# Fitting a nanobody to the helices and loops of a DUF968 protein

How can one binder cover oily side chains while also accommodating the charges beside them? That was the problem posed by this site on a bacterial DUF968 domain-containing protein, where helices and loops mixed aromatic and aliphatic residues with acidic and basic ones. All structures and binding effects described here were computed, not measured.

Target sequence: MRKADKSHMNRIAEIGCILCDHLGYGRTPAHLHHIREGQGMSQRASNFLVVPLCPEHHQGNSGVHGLGEKGFYTRYKLSELDLLAMTIEKLYDNIR

Starting nanobody: QVKLEESGGGSVQTGGSLRLTCAASGRSVILYFLGWFRQAPGKEREFVSGILILIGVIGYADSVKGRFTISRDNAKNTVDLQMNSLKPEDTAIYYCAAIVKSLDSSNKRAKLYWGQGTQVTVSS

Structure prediction before any mutation:
Amino acid sequence: MRKADKSHMNRIAEIGCILCDHLGYGRTPAHLHHIREGQGMSQRASNFLVVPLCPEHHQGNSGVHGLGEKGFYTRYKLSELDLLAMTIEKLYDNIR
Amino acid sequence: QVKLEESGGGSVQTGGSLRLTCAASGRSVILYFLGWFRQAPGKEREFVSGILILIGVIGYADSVKGRFTISRDNAKNTVDLQMNSLKPEDTAIYYCAAIVKSLDSSNKRAKLYWGQGTQVTVSS
């Protein structure tokens, strides 16, 4: 992983869970989720396509892995690309 | 309203080059991201390249690194994708994508918008 990629991912992680932020739950510690939307064939998405999610919203029953793509959209009316847009907006707010 | 217009698509032979341009237009908007995704027949849309506008971070899909170069004119809301050493597997519809927040609408968050797409065909 390049140094620039690590710096980007660190700044993303510092946001906290982007879905908790959206839902009004305040800042929650987050892990990084490489989104599947925009992935090509069996390859991992670019480190550019990363969103910060808490363990529950990442791996839990109410998260992207637990609900799957359709279930997540049904539950929250958000796609992974929507989460990416929100993440990038928040990153800009933190940079000023 | 945000409009994205792609241009520069077409047909070339293997090893050829094409340059795509996307122009983003809209009033009272903040532009966070400009980039490209592509979709080949029977496949899912995939990320190609993009620029985070205010901080200048550029990303590429592994499959295009070293062959494609994305660039932006600082004075314009346009992005170019220079595609060199094209291969048949680069054949796809290329979509411009932008993450934009409208300042005219309270409570809206930044959203990703798509262009209509431009066809790139690379023949053997």
């Amino acid at each position: 992983m390049r140094k620039a990629d690590k710096s980007h991912m660190n700044r993303i992680a510092e946001i906290g869970c982007i879905l908790c932020d959206h839902l009004g739950y305040g800042r929650t510690p987050a892990h990084l989720h490489h989104i599947r939307e925009g992935q090509g064939m069996s390859q991992r998405a670019s480190n550019f396509l990363v969103v910060p999610l808490c363990p529950e919203h990442h791996q839990g029953n109410s998260g992207v892995h637990g609900l799957g793509e359709k279930g997540f959209y049904t539950r929250y009316k958000l796609s992974e690309l929507d989460l990416l847009a929100m993440t990038i907006e928040k990153l800009y707010d933190n940079i000023r | 309203q945000v409009k994205l217009e792609e241009s520069g698509g077409g047909s070339v032979q293997t090893g050829g080059s094409l340059r795509l341009t996307c122009a983003a237009s809209g009033r009272s908007v903040i532009l966070y991201f400009l980039g490209w995704f592509r979709q080949a027949p029977g496949k899912e849309r995939e990320f190609v390249s993009g620029i985070l506008i205010l901080i200048g971070v550029i990303g590429y899909a592994d499959s295009v690194k070293g062959r494609f170069t994305i660039s932006r004119d600082n004075a314009k809301n346009t992005v170019d994708l220079q595609m060199n050493s094209l291969k048949p597997e680069d054949t796809a519809i290329y979509y411009c994508a932008a993450i934009v927040k409208s300042l005219d609408s309270s409570n809206k968050r930044a959203k990703l918008y798509w262009g209509q797409g431009t066809q790139v065909t690379v023949s053997s």

Residues are numbered sequentially along each chain, without an antibody numbering scheme. Each trial changed the best design so far and was compared with it.

## CDR3 and the target's Ala85

The first trial changed isoleucine 99 to asparagine in CDR3, the binder's third variable loop. The isoleucine had rested on the target's Ala85. Introducing asparagine lowered predicted affinity. Asn99 touched target Ala85 and Ile88 and hydrogen-bonded to the Ala85 backbone, but that bond probably did not repay the cost of stripping water from an amide.

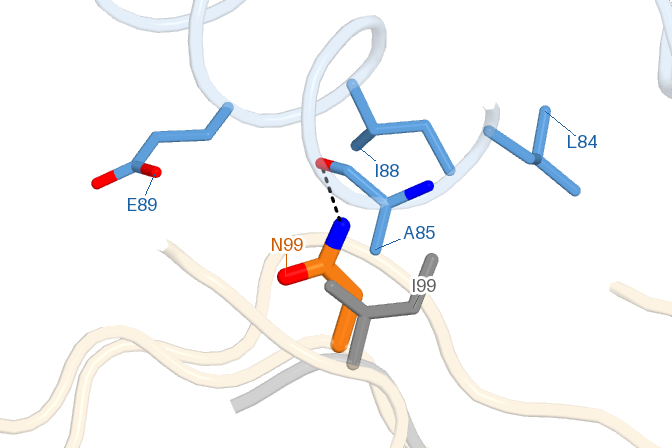
Isoleucine 99 to asparagine near target Ala85 and Ile88, with the old side chain gray, the new one orange and target residues blue. Only one of the repeated predictions is pictured each time, with dashes for its possible hydrogen bonds; the description keeps to bonds found in a majority of the models.

## CDR2 and the target's N-terminal end

The next trial changed valine 57 to phenylalanine, at a CDR2 position that touched target Phe48. This variant gained predicted affinity and became the best design so far. The ring kept Phe48 and reached the target's helical Ala4, Asp5 and His8, while the backbone of binder Ile58 hydrogen-bonded to target Arg2. Spanning loop and helix likely explained the gain.

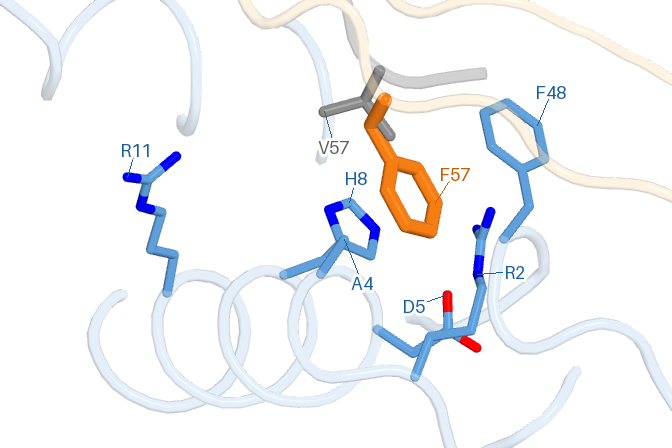
Valine 57 to phenylalanine, with target Arg2, Ala4, Asp5, His8 and Phe48.

Next door, isoleucine 58 to proline altered the residue making that bond to target Arg2. Modelled binding held, and isoleucine stayed. Proline preserved the bond, although binder Ile55 lost touch with target Ile95. Position 58 seemed to contribute mainly through its backbone.

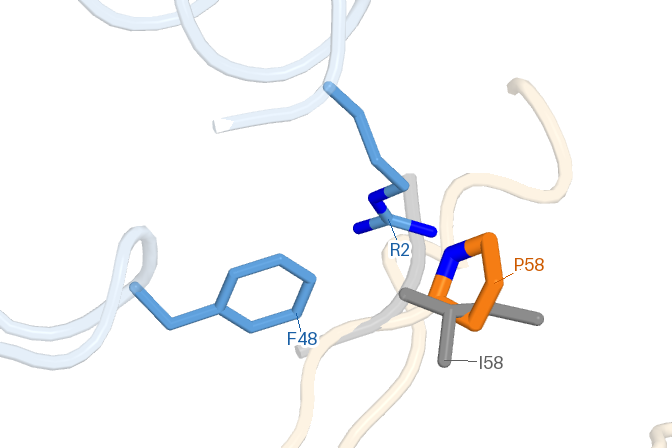
Isoleucine 58 to proline, with target Arg2 and Phe48.

## Around the target's Met86 and Ile88

In CDR3, arginine 109 to asparagine replaced a long, charged side chain lying against target Met86. Introducing it reduced predicted affinity. Asn109 still touched Met86, and binder Asp62 gained a salt bridge to target Arg44, so the contacts did not explain the loss.

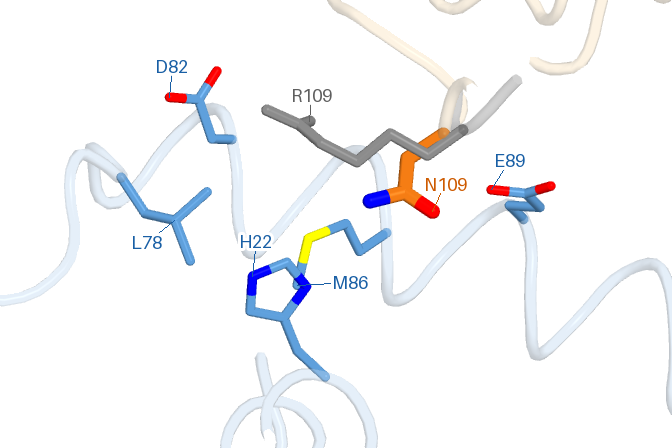
Arginine 109 to asparagine, with target Asp82, Met86 and Glu89.

Leucine 52 to arginine changed a CDR2 residue nestled against target Phe48 and Ile88. The variant lost a great deal of predicted affinity. Arg52 kept both neighbors and hydrogen-bonded to the backbone of target Asn47 and Phe48, but the nanobody shifted, and its Tyr32 left target Tyr92. A charge was probably costly in this oily spot.

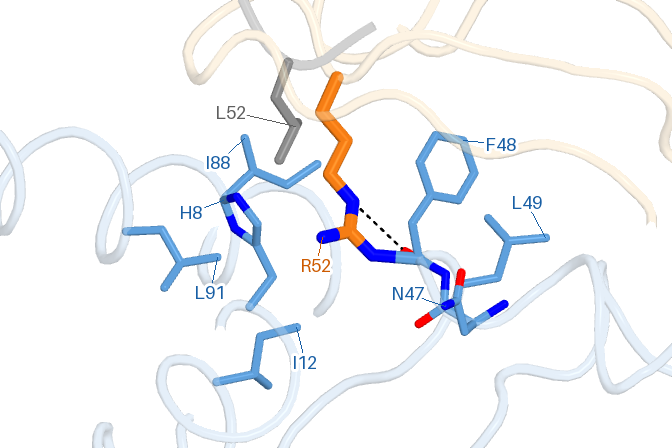
Leucine 52 to arginine, with target Asn47, Phe48 and Ile88.

Lysine 111 to leucine replaced a CDR3 residue that only grazed target Ala85. Computed binding stayed about level, and the change was not kept. Leucine found no lasting partner, suggesting that neither side chain added much to the interface.

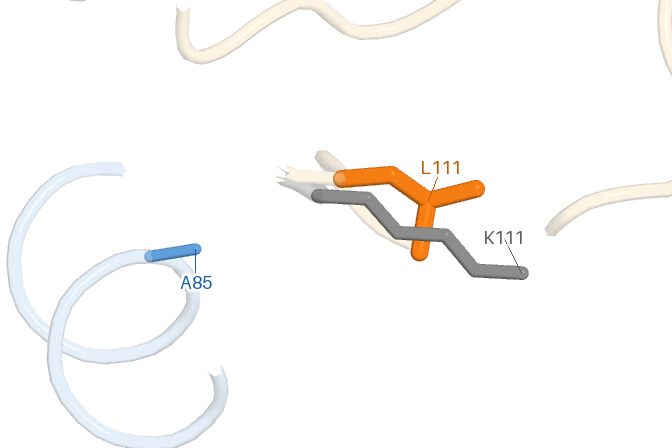
Lysine 111 to leucine, with target Ala85.

Arginine 109 to isoleucine returned to the contact with target Met86. Introducing isoleucine lowered the expected affinity. It lost Met86 and merely brushed target Glu89, although binder Tyr32, Ile53 and Leu54 gained backbone hydrogen bonds to target Tyr92. Arginine's reach or charge may have mattered more than those bonds.

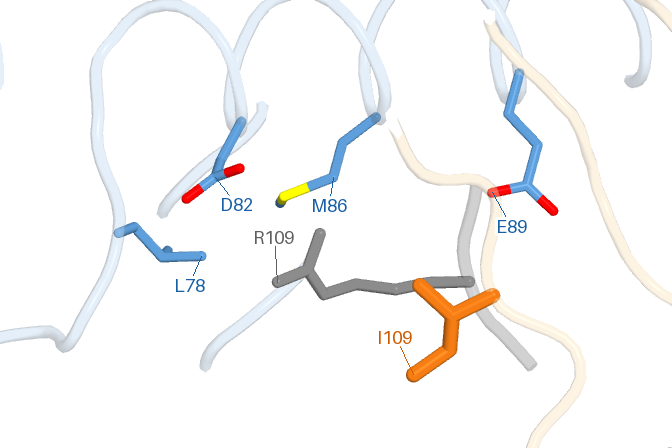
Arginine 109 to isoleucine, with target Asp82, Met86 and Glu89.

Arginine 109 to valine put a smaller branched residue at the same Met86 contact. This variant also lost predicted affinity. Valine only skimmed target Glu89, and binder Phe37 parted from target Leu81. Since asparagine had retained Met86 and still fared worse, touching that methionine was apparently not all that arginine supplied.

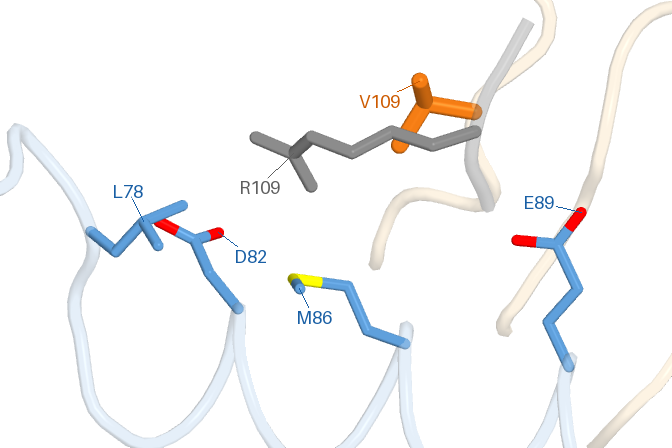
Arginine 109 to valine, with target Asp82, Met86 and Glu89.

One trial combined leucine 52 to phenylalanine, phenylalanine 57 to methionine and arginine 109 to proline. On the target, the leucine had touched Phe48 and Ile88, the phenylalanine Ala4, Asp5, His8 and Phe48, and the arginine Met86. Predicted binding worsened sharply. Phe52 added target His8, but Met57 gave up Ala4 and Asp5, Pro109 left Met86, and the backbone bond to target Arg2 disappeared. No single change could be assigned the blame.

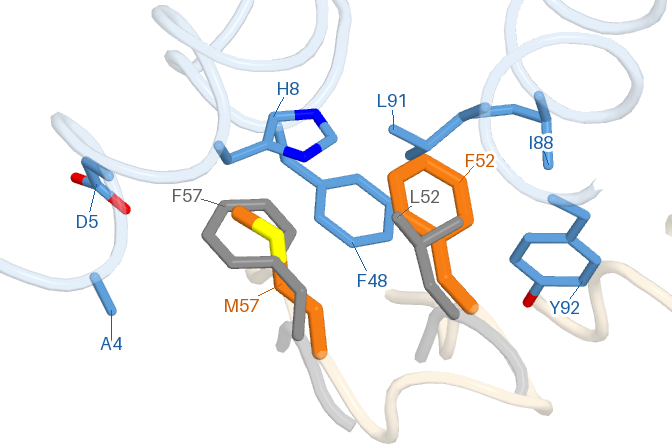
Leucine 52 to phenylalanine and phenylalanine 57 to methionine, with target Ala4, Asp5, His8, Phe48 and Ile88.

Alanine 110 to glutamine enlarged a residue that sat against target Glu89 and hydrogen-bonded to it through the backbone. Introducing glutamine cut predicted affinity steeply. Gln110 touched target Met86 and made its own hydrogen bond to Glu89, but binder Lys101 lost its salt bridge to that glutamate, and binder Trp114 left target Leu81. The larger side chain probably crowded a close-fitting arrangement.

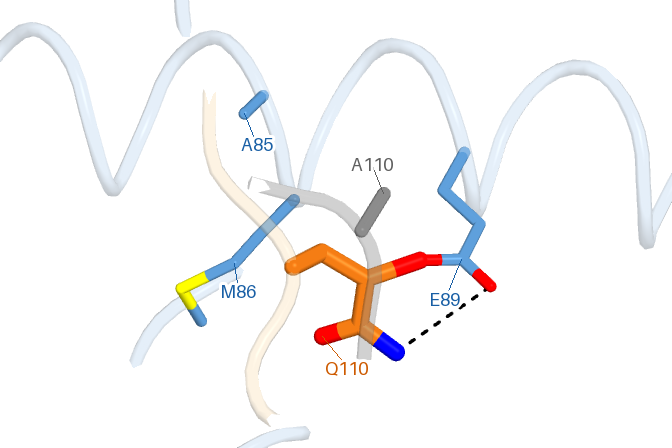
Alanine 110 to glutamine, with target Ala85, Met86 and Glu89.

## The flanks at the target's Leu81 and Tyr92

Isoleucine 30 to arginine and leucine 31 to isoleucine, both in CDR1, came together with leucine 112 to methionine in CDR3. Ile30 had touched target Tyr92, Leu31 had no regular partner, and Leu112 had leaned on target Leu81. The variant gained predicted affinity, and all three changes were carried forward.

The contacts offered no clear reason. Arg30 sat near the like charge of target Arg96, Ile31 remained unengaged, and Met112 only grazed target Leu81, Leu84 and Ala85. None of the three was tested alone.

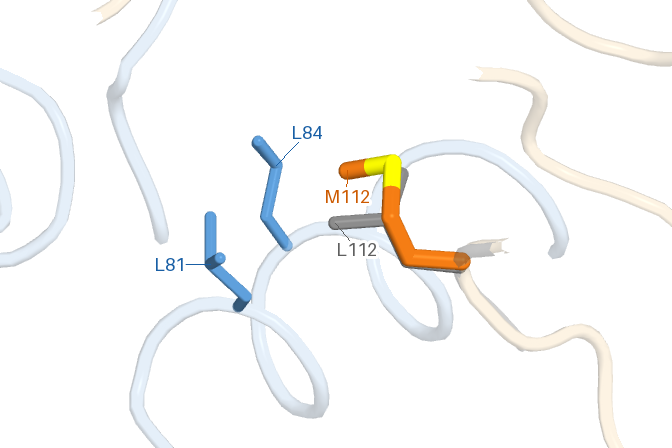
Leucine 112 to methionine, with target Leu81 and Leu84.

## The surface around the target's Phe48

Another trial joined tyrosine 32 to aspartate, leucine 52 to proline and phenylalanine 57 to leucine. Tyr32 had covered target Ile88, Glu89 and Tyr92, while the other two linked target Phe48 to Ile88 and to the N-terminal helix, respectively. Modelled binding worsened. Asp32 kept only Tyr92, Pro52 only Phe48, and Leu57 only Ala4 and His8. The lost packing likely outweighed a new salt bridge between binder Arg30 and target Asp93.

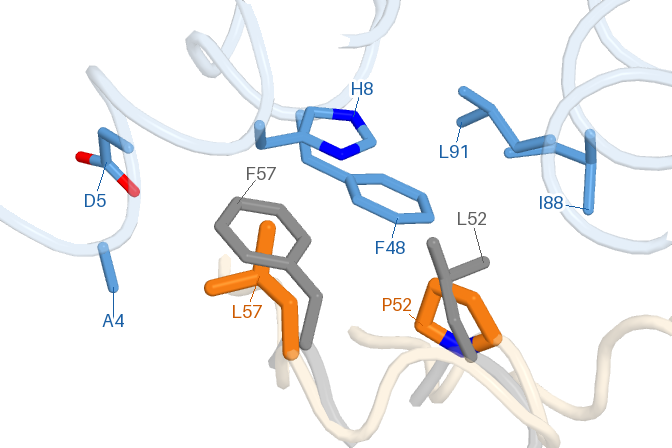
Leucine 52 to proline and phenylalanine 57 to leucine, with target Ala4, His8, Phe48 and Ile88.

Phenylalanine 57 to leucine was then tried alone, replacing the ring that lay across target Ala4, Asp5, His8 and Phe48. Introducing leucine kept predicted affinity about the same, so phenylalanine stayed. Leu57 missed Asp5 but reached the others, suggesting that an aromatic ring was not essential. The previous loss therefore probably involved the changes at 32 or 52.

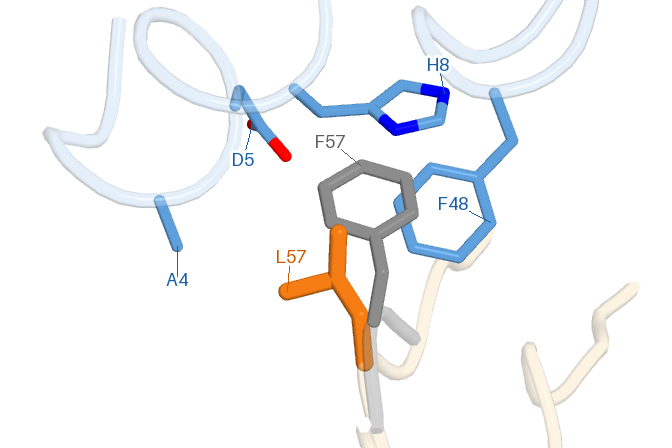
Phenylalanine 57 to leucine, with target Ala4, Asp5, His8 and Phe48.

Isoleucine 58 to leucine revisited the backbone link to target Arg2. The variant kept its predicted affinity and was not adopted. The bond persisted, as it had with proline, and binder Glu46 picked up target Gly40. Again, the side chain seemed to matter little.

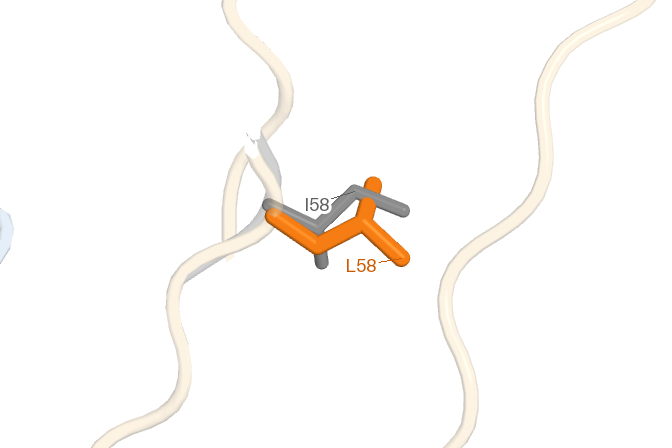
Isoleucine 58 to leucine, with no target residue near enough to be drawn.

In CDR1, phenylalanine 33 to leucine replaced another ring resting on target Phe48. Predicted binding improved, and the change was kept. Leu33 maintained that contact, while binder Glu46 met target Gly40 and binder Asp62 and Ser63 gained backbone hydrogen bonds to target Gln43. The smaller residue may have let the nanobody's framework settle against this loop.

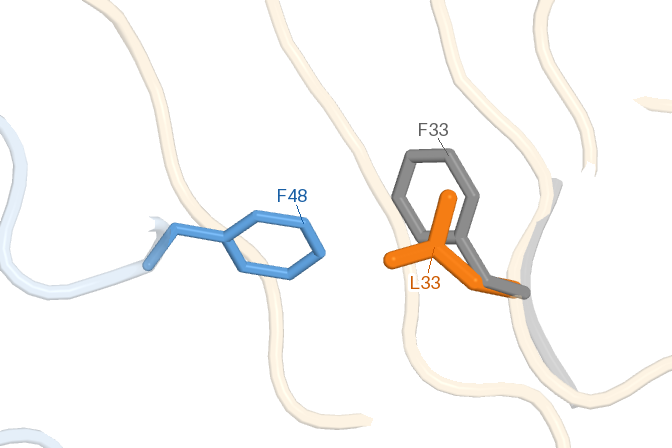
Phenylalanine 33 to leucine, with target Phe48.

Phenylalanine 57 to valine restored the starting residue where the ring spanned target Phe48 and the N-terminal helix. Introducing valine lowered computed affinity. Val57 touched only Phe48, and hydrogen bonds were lost from binder Ile58 to target Arg2 and from binder Glu46 and Asp62 to target Gln43. This supported the idea that position 57 needed to reach the helix.

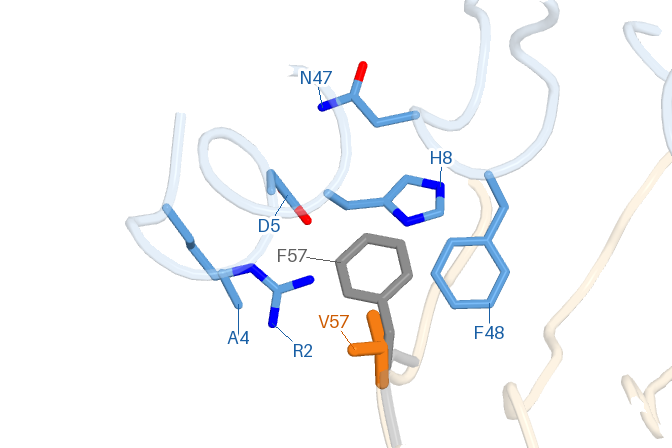
Phenylalanine 57 to valine, with target Arg2, Ala4, Asp5, His8 and Phe48.

## The whole interface

The best design overall carried isoleucine 30 to arginine, leucine 31 to isoleucine, phenylalanine 33 to leucine, valine 57 to phenylalanine and leucine 112 to methionine. Its predicted binding was far better than that of the starting nanobody, and its interface was modelled with confidence.

Final sequence: QVKLEESGGGSVQTGGSLRLTCAASGRSVRIYLLGWFRQAPGKEREFVSGILILIGFIGYADSVKGRFTISRDNAKNTVDLQMNSLKPEDTAIYYCAAIVKSLDSSNKRAKMYWGQGTQVTVSS

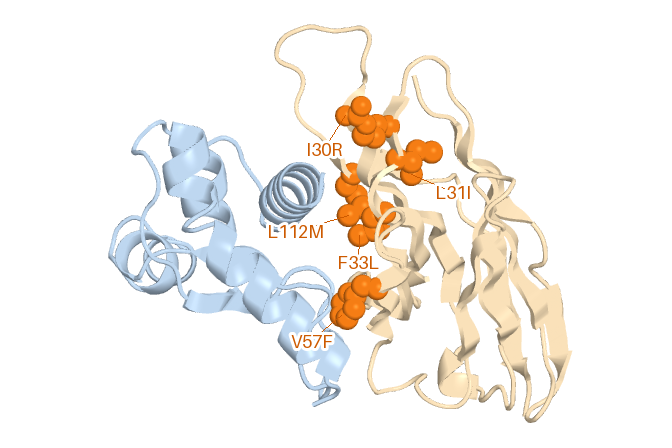
The whole final complex, with the target pale blue, the binder pale orange and side chains that differ from the start as orange spheres.

The predictions favored hydrophobic cover around the target's Phe48 and Ile88. In the binder, that meant leucine at 33 and 52, isoleucine at 99, and a side chain at 57 long enough to reach target Ala4 and His8, with phenylalanine and leucine doing about equally well.

Along the acidic part of the target helix, they favored a small alanine at binder position 110, with binder Lys101 paired to target Glu89. Arginine outperformed every replacement at 109, and its salt bridge to target Asp82 in the final model offered a plausible reason.

Binder Tyr32 and Leu54 covered target Tyr92, while framework residues Glu46, Phe47, Asp62 and Ser63 held the target's loops, though none of these was tested individually. Binder positions 58 and 111 tolerated the replacements tried, and the changes at 30, 31 and 112 were supported only as a group.

The choices to avoid, on these predictions, were arginine at 52, asparagine at 99, glutamine at 110, a short valine at 57 and shorter neutral residues at 109. Several of them added hydrogen bonds and still fared worse, suggesting that a new bond here was worth less than well-fitted hydrophobic packing and intact charge pairs.